The target was the Hpt domain-containing protein of Salinimonas sediminis.

Target sequence: MCFCRLTNVCIRLKQAAETNWRRPTNPLFVFLVENIMSELLPIWDQSGALQRLMNKEALLQRVLLMFLDQAEPRLMEIRADINQGRISQAKATTHMLKGSAGEVGAMRLHASLGRLEACLISEPARAADLYNTVAYNYQLFVNEAKHNA

Starting minibinder sequence: SSAKVLKEMAKFLLRVALEPGMPSKEEIKERLEKSGISEEAKKILNELLEEVPVKDLAILGKAVTEVYKEVERKGMPIEEAVKEVKEIYKELTQ

The two are predicted to dock like this:
Amino acid sequence: MCFCRLTNVCIRLKQAAETNWRRPTNPLFVFLVENIMSELLPIWDQSGALQRLMNKEALLQRVLLMFLDQAEPRLMEIRADINQGRISQAKATTHMLKGSAGEVGAMRLHASLGRLEACLISEPARAADLYNTVAYNYQLFVNEAKHNA
Amino acid sequence: SSAKVLKEMAKFLLRVALEPGMPSKEEIKERLEKSGISEEAKKILNELLEEVPVKDLAILGKAVTEVYKEVERKGMPIEEAVKEVKEIYKELTQ
Repeated sequence: MCFCRLTNVCIRLKQAAETNWRRPTNPLFVFLVENIMSELLPIWDQSGALQRLMNKEALLQRVLLMFLDQAEPRLMEIRADINQGRISQAKATTHMLKGSAGEVGAMRLHASLGRLEACLISEPARAADLYNTVAYNYQLFVNEAKHNA
Repeated sequence: SSAKVLKEMAKFLLRVALEPGMPSKEEIKERLEKSGISEEAKKILNELLEEVPVKDLAILGKAVTEVYKEVERKGMPIEEAVKEVKEIYKELTQ
């Protein structure tokens, strides 16, 4: 286990826990804990996605390829809209991509898109950091899908 | 399986850590008994809660999550996994 990776997160968790446990008064603590909880989600819930498609593997493959074709352009669109301050447009595209991620079983990506969507309205100044989490989870999904598809 | 038990433990710890306020250990143990998680997870968590202060529940949850990822990838007996959780927790709190 890499000690440096764990130490930074734990320092932030300790600082947040020692100040105030109320959720509205310590959003950093909530953010860190929710990120840890996302690690309990599968990168790709292939069996759940397949089950929803009546166990038709060829259909899942087609849905997966359509998702992968559209997802990167949509992510680039979201980043551009965030950088240009077009928050309503960023939210709408994030919502659409969140739905598609859920359909293919990209559960970490789906969860991070949900957090980005909520953040775009309430805390748009943090949208860039949440977008980076989304982009990272997208790369994890692409790697997982290519190895297992 | 060991991975399922660790996942249940991590979810419980992290959800309790997100609740407002500072619950007593007695309140956490009562909530644990009312939870729907496995008896094996409840037994292990009861033992860990005797050793870990309430302020560290999120850190303990992080340690359980890291071991869960290792167990899911490689497999590991639950007794060995719990020992690794305690080792990681001690490293994180020094």

All structures of the complex, and all effects on binding inferred from them, were computed rather than measured.

## Variant 1: Thr65Phe

Thr65Phe was predicted to be strongly destabilizing for binding. In the starting design, Thr65 of binder helix 4 lay against the target's Ile36 and Leu40, whereas the variant could not be placed reliably on the target. An aromatic ring was probably too large for the space that threonine occupied.

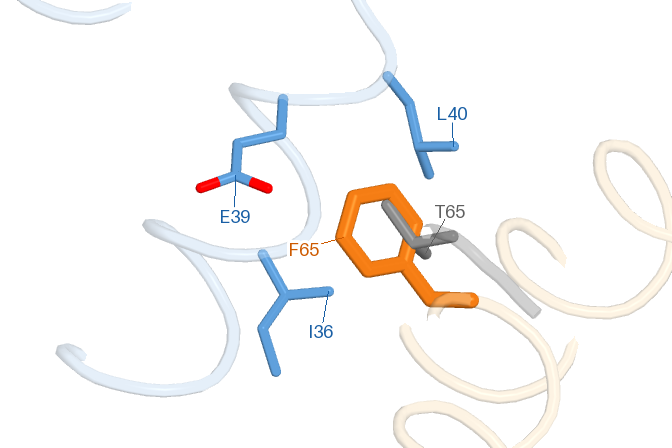
Thr65Phe beside target Ile36, Glu39 and Leu40, with the old side chain in gray, the new one in orange and target residues in blue. Each close-up shows one of several predicted models, with close polar atoms joined by dashes; the discussion ignores those that don't recur across predictions.

## Variant 2: Leu14Val

Once Leu14Val was made, the modelled interaction was severely undermined. Leu14, in binder helix 1, had rested on a hydrophobic patch formed by target Val33, Ile36 and Met37, and no dependable binding mode remained without it. Valine is shorter and branches next to the backbone, so it may have been unable to fill this patch as leucine did.

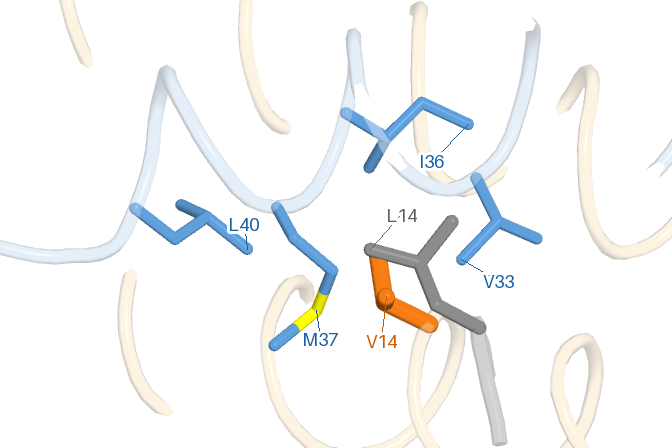
Leu14Val with target Val33, Ile36, Met37 and Leu40.

## Variant 3: Leu14Ile/Lys55Ile

Leu14Ile/Lys55Ile was likely a major setback, again leaving the predicted complex ill-defined. Lys55, in a binder loop, had only grazed target Ala17, Glu18 and Trp21, which made Leu14 the more plausible source of the loss, although the edits were not separated. Isoleucine has leucine's volume but valine's branching, suggesting that position 14 required a particular shape as well as hydrophobicity.

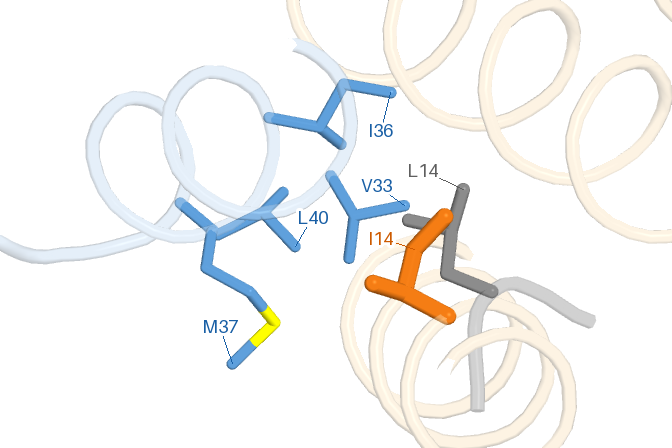
Leu14Ile with target Val33, Ile36, Met37 and Leu40.

## Variant 4: Lys69Leu

Against the target, the Lys69Leu variant was predicted to perform far worse than the running best, still the starting design. Lys69 of binder helix 4 had formed a salt bridge with target Glu39. Leucine instead contacted target Asn26, with the binder in a different pose. The original arrangement may have depended on a side chain at position 69 capable of polar interactions.

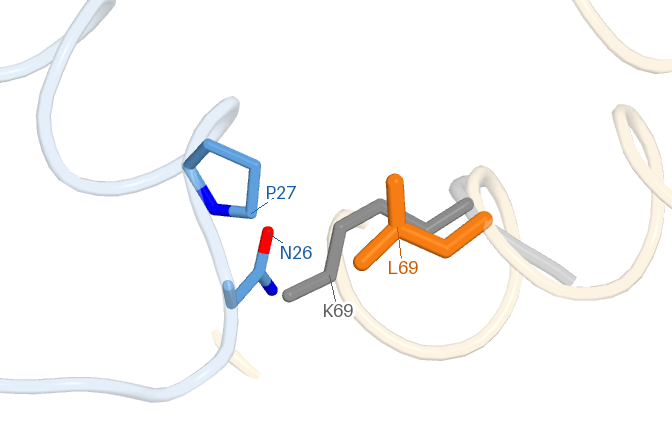
Lys69Leu with target Asn26 and Pro27, the old binder superimposed on the new pose.

## Variant 5: Ile59Met/Tyr68Phe

Predicted engagement of the target intensified with Ile59Met/Tyr68Phe, and this variant became the running best. Both positions lay in binder helix 4. Ile59 had contacted target Lys14, and the longer, flexible methionine also reached Leu13. Phe68 kept the tyrosine's contact with target Leu40 while shedding a hydroxyl, which may have suited that nonpolar neighbour. Binder Pro20 also gained a contact with target Pro24. Neither edit could be credited alone.

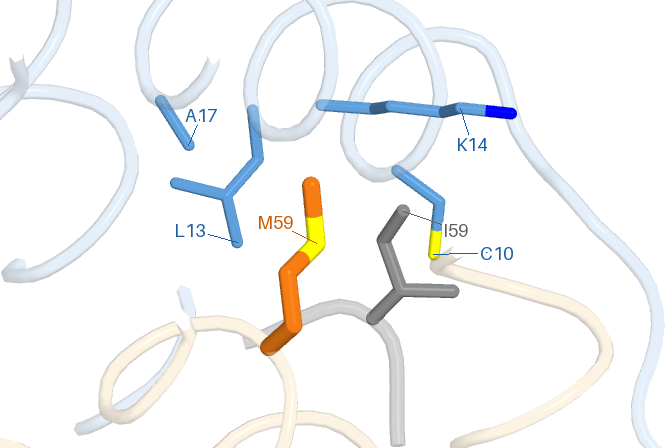
Ile59Met with target Cys10, Leu13, Lys14 and Ala17.

## Variant 6: Ala17Gly/Leu92Ile

Under the Ala17Gly/Leu92Ile variant, interaction was expected to be strongly disfavoured, and no credible pose emerged. Ala17 of binder helix 1 had only brushed target Phe29, while Leu92 of helix 5 had packed against target Cys10. Glycine tends to loosen a helix, and isoleucine could have spoiled the fit at Cys10, so either edit might have been responsible.

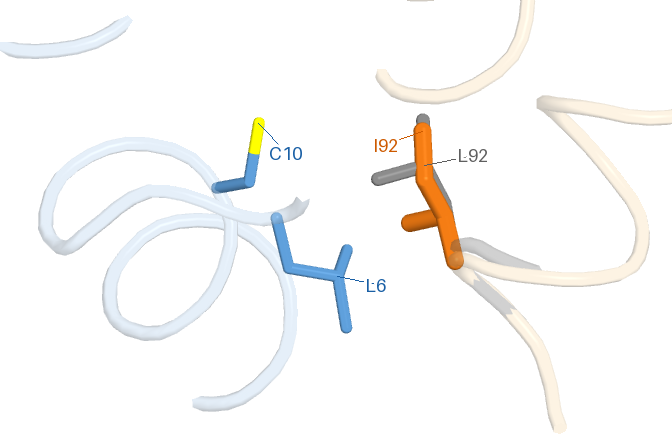
Leu92Ile with target Leu6 and Cys10, the variant superimposed on the earlier design's pose.

## Variant 7: Gly21Ile

Gly21Ile was predicted to be essentially neutral for binding and was not retained. This binder loop position exchanged a marginal contact with target Arg22 for an equally marginal one with Arg23, so the added hydrophobic side chain apparently found little to bury. A new salt bridge elsewhere, between binder Glu70 and target Arg5, brought no evident net gain.

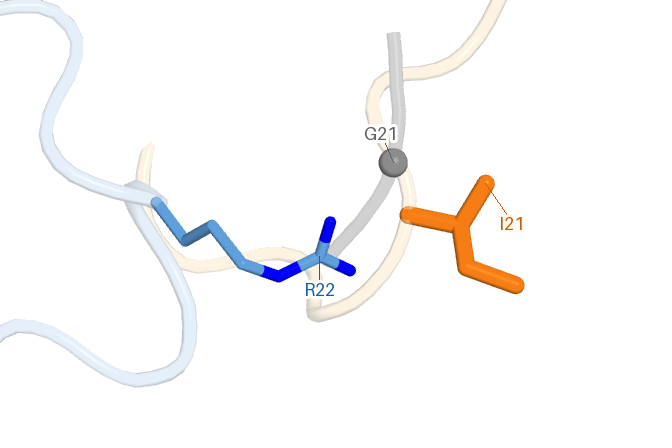
Gly21Ile with target Arg22.

## Variant 8: Glu91Asp

With Glu91Asp in place, the computed interaction was preserved much as in the running best, which was kept. Glu91 of binder helix 5 had skirted target Cys4 and Leu6, and aspartate just reached Phe3. Shortening a peripheral side chain without altering its charge seemed to matter little.

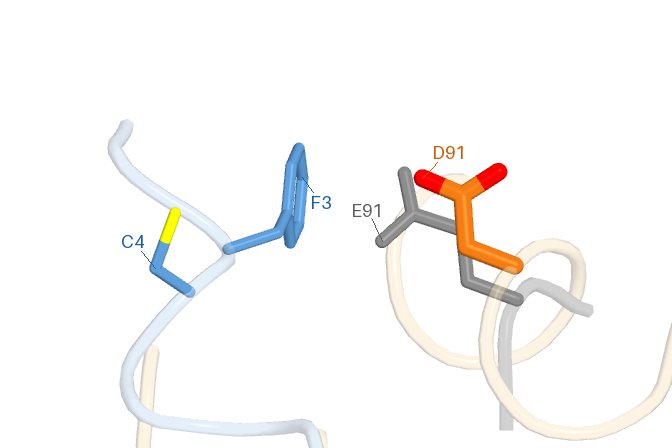
Glu91Asp with target Phe3 and Cys4.

## Variant 9: Lys55Phe

Lys55Phe was likely to make little difference to predicted binding and was set aside. The lysine had made only glancing contact with target Ala17, whereas phenylalanine packed against target Trp21. Although aromatic pairs are often favourable, this one joined two loops and may have been too exposed or mobile to help.

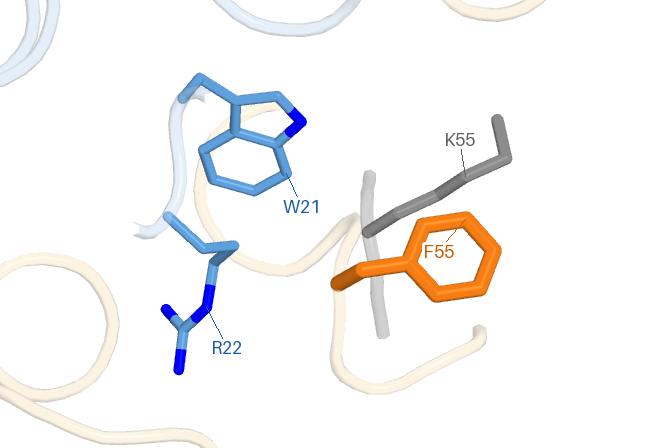
Lys55Phe with target Trp21 and Arg22.

## Variant 10: Ala17Ile/Glu70Val

The Ala17Ile/Glu70Val variant performed far worse than the running best in the prediction, and its placement was uncertain. Binder Ala17 had lightly touched target Phe29, and Glu70 of helix 4 had no persistent target contact, so lost contacts explained little. Isoleucine may have crowded Phe29, or two β-branched residues may have strained their helices. Both variants that replaced Ala17 fared badly, but each carried a second edit.

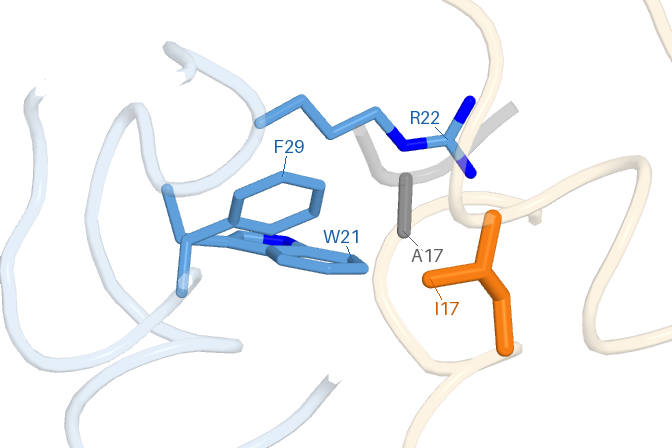
Ala17Ile with target Trp21, Arg22 and Phe29.

## Variant 11: Met59Ile/Glu66Tyr/Lys69Asn

Modelled engagement rose with Met59Ile/Glu66Tyr/Lys69Asn, and all three helix 4 edits were carried forward. The restored Ile59 kept target Lys14 but gave up Leu13. Glu66 had sat close to the like-charged target Glu39, and tyrosine removed that presumed repulsion while packing on target Leu6. Asn69 replaced the salt bridge to Glu39 with hydrogen bonds to that residue's backbone and to target Arg108. Together with the earlier leucine result, this suggested that position 69 needed polarity more than charge.

The pose also shifted. Binder Lys62 and Thr65 gained contacts with target Leu6 and Glu39, respectively, while binder Pro20 left target Pro24 and binder Gln94 lost a backbone hydrogen bond to target Lys14. The improvement could not be assigned to any one edit.

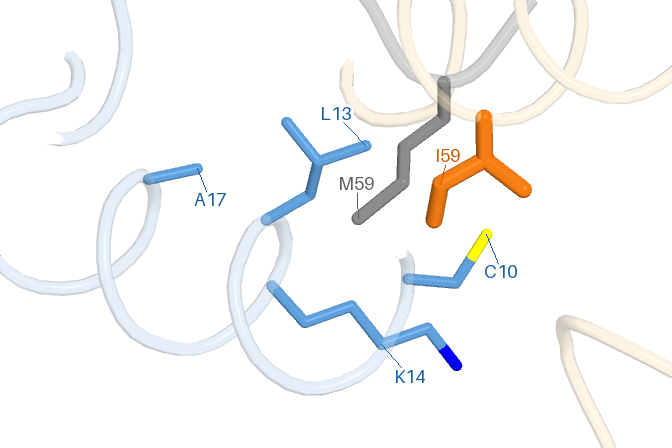
Met59Ile with target Cys10, Leu13, Lys14 and Ala17.

## Variant 12: Lys62Tyr/Tyr66Asp

Under Lys62Tyr/Tyr66Asp, the predicted interaction was disfavoured, and the running best stood. Lys62 of binder helix 4 had packed against target Leu6, Val9, Cys10 and Ile36 and formed a salt bridge with Glu39. Tyrosine lost the Cys10 contact and the salt bridge but kept the rest. Asp66 still touched target Leu6, though a small carboxylate is a poor partner for leucine. That mismatch, the bulk of Tyr62, or both may have caused the decline.

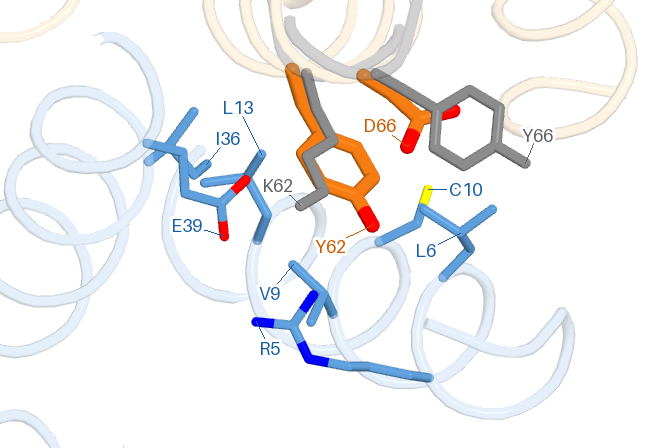
Lys62Tyr/Tyr66Asp with target Arg5, Leu6, Val9, Cys10, Leu13, Ile36 and Glu39.

## Variant 13: Lys62Ala

Lys62Ala was predicted to be stabilizing for binding and became the running best. Alanine retained only the contact with target Ile36, giving up Leu6, Val9, Cys10 and the Glu39 salt bridge. The contacts alone therefore did not explain the gain. A small, helix-favouring residue may have relieved crowding or avoided burying a charge among largely hydrophobic neighbours. The result also made the missing salt bridge an unlikely explanation for the preceding variant's decline.

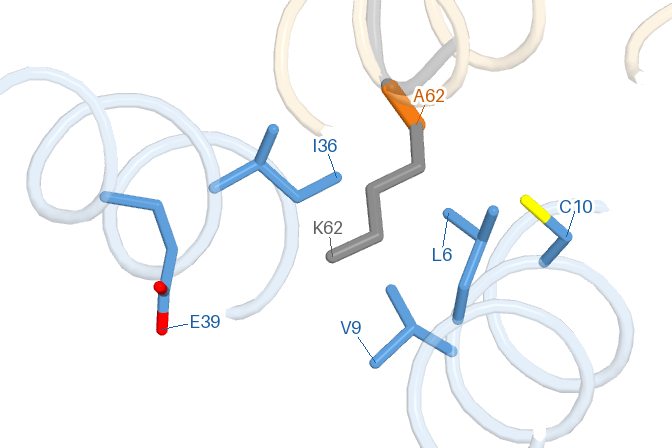
Lys62Ala with target Leu6, Val9, Cys10, Ile36 and Glu39.

## Variant 14: Glu19Lys

After Glu19Lys, the modelled interaction remained about the same, and the edit was not adopted. Glu19, in a binder loop, had scarcely reached target Pro24, and lysine made no lasting contact. The charge reversal was presumably tolerated because this position lay at the rim of the interface.

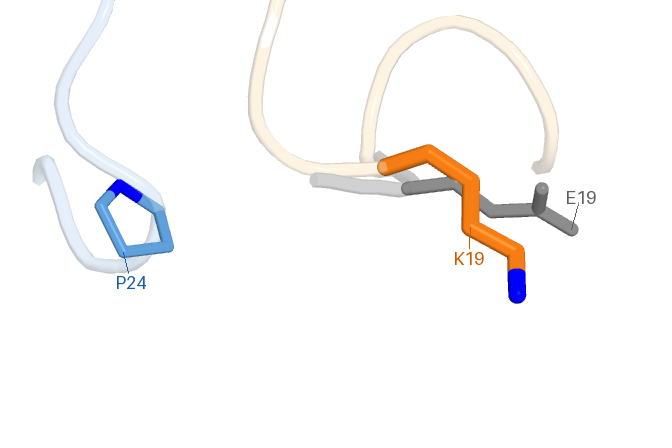
Glu19Lys with target Pro24.

## Variant 15: Phe68Glu

Phe68Glu was likely a severe setback for predicted binding. Binder Phe68 had covered target Leu40, and with glutamate no reliable complex was obtained. The edit removed an aromatic surface and introduced a negative charge beside a hydrophobic residue, close to target Glu39, and either effect could have been costly.

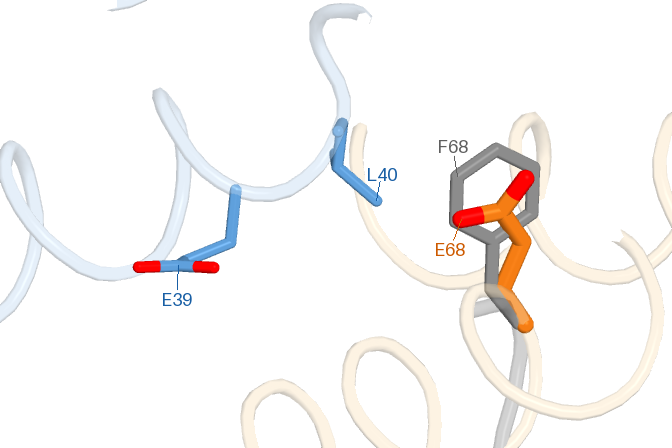
Phe68Glu with target Glu39 and Leu40, the variant superimposed on the earlier design's pose.

## The final design and the target's preferences

The best design overall was variant 13, which differed from the start by Lys62Ala/Glu66Tyr/Tyr68Phe/Lys69Asn. Its interface was modelled with confidence, and its predicted binding was far better than that of the starting design.

Final sequence: SSAKVLKEMAKFLLRVALEPGMPSKEEIKERLEKSGISEEAKKILNELLEEVPVKDLAILGAAVTYVFNEVERKGMPIEEAVKEVKEIYKELTQ

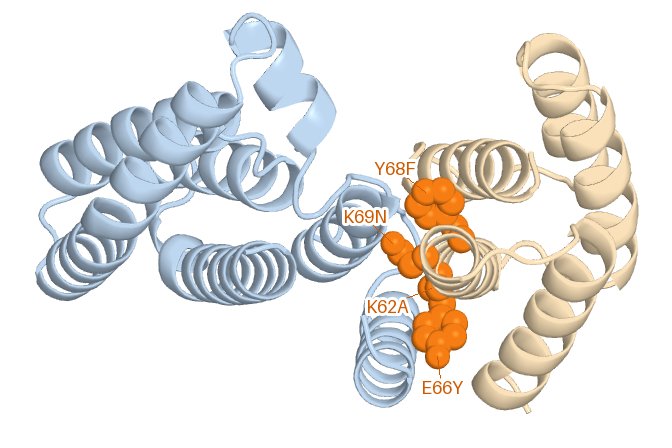
The whole final complex, with the target in pale blue, the binder in pale orange and side chains that differ from the start as orange spheres.

The modelled interface rested mainly on hydrophobic packing. From binder helix 1, Leu14 and Leu18 covered target Val30, Val33, Ile36 and Met37, while Lys7 and Ala10 met Leu40. From helix 4, Ala58 met target Phe29, Ile59 met Cys10 and Lys14, and Ala62, Thr65 and Phe68 lay along Ile36, Glu39 and Leu40. Binder Tyr66, with Ile88, Glu91 and Leu92 of helix 5, engaged the target's N-terminal region around Phe3, Leu6 and Cys10.

The predictions favoured leucine at binder position 14, a small residue at 62, a compact one at 65 and an aromatic ring at 68. On the evidence of combined edits only, they also favoured tyrosine over an acidic residue at 66, asparagine at 69 to hydrogen-bond with the target's Glu39 backbone and Arg108, and retention of Ala17 and Leu92. Single edits at positions 19, 21, 55 and 91 changed little. The substitutions that the predictions argued most clearly against were β-branching at 14, a bulky ring at 65, a negative charge at 68 and a nonpolar side chain at 69.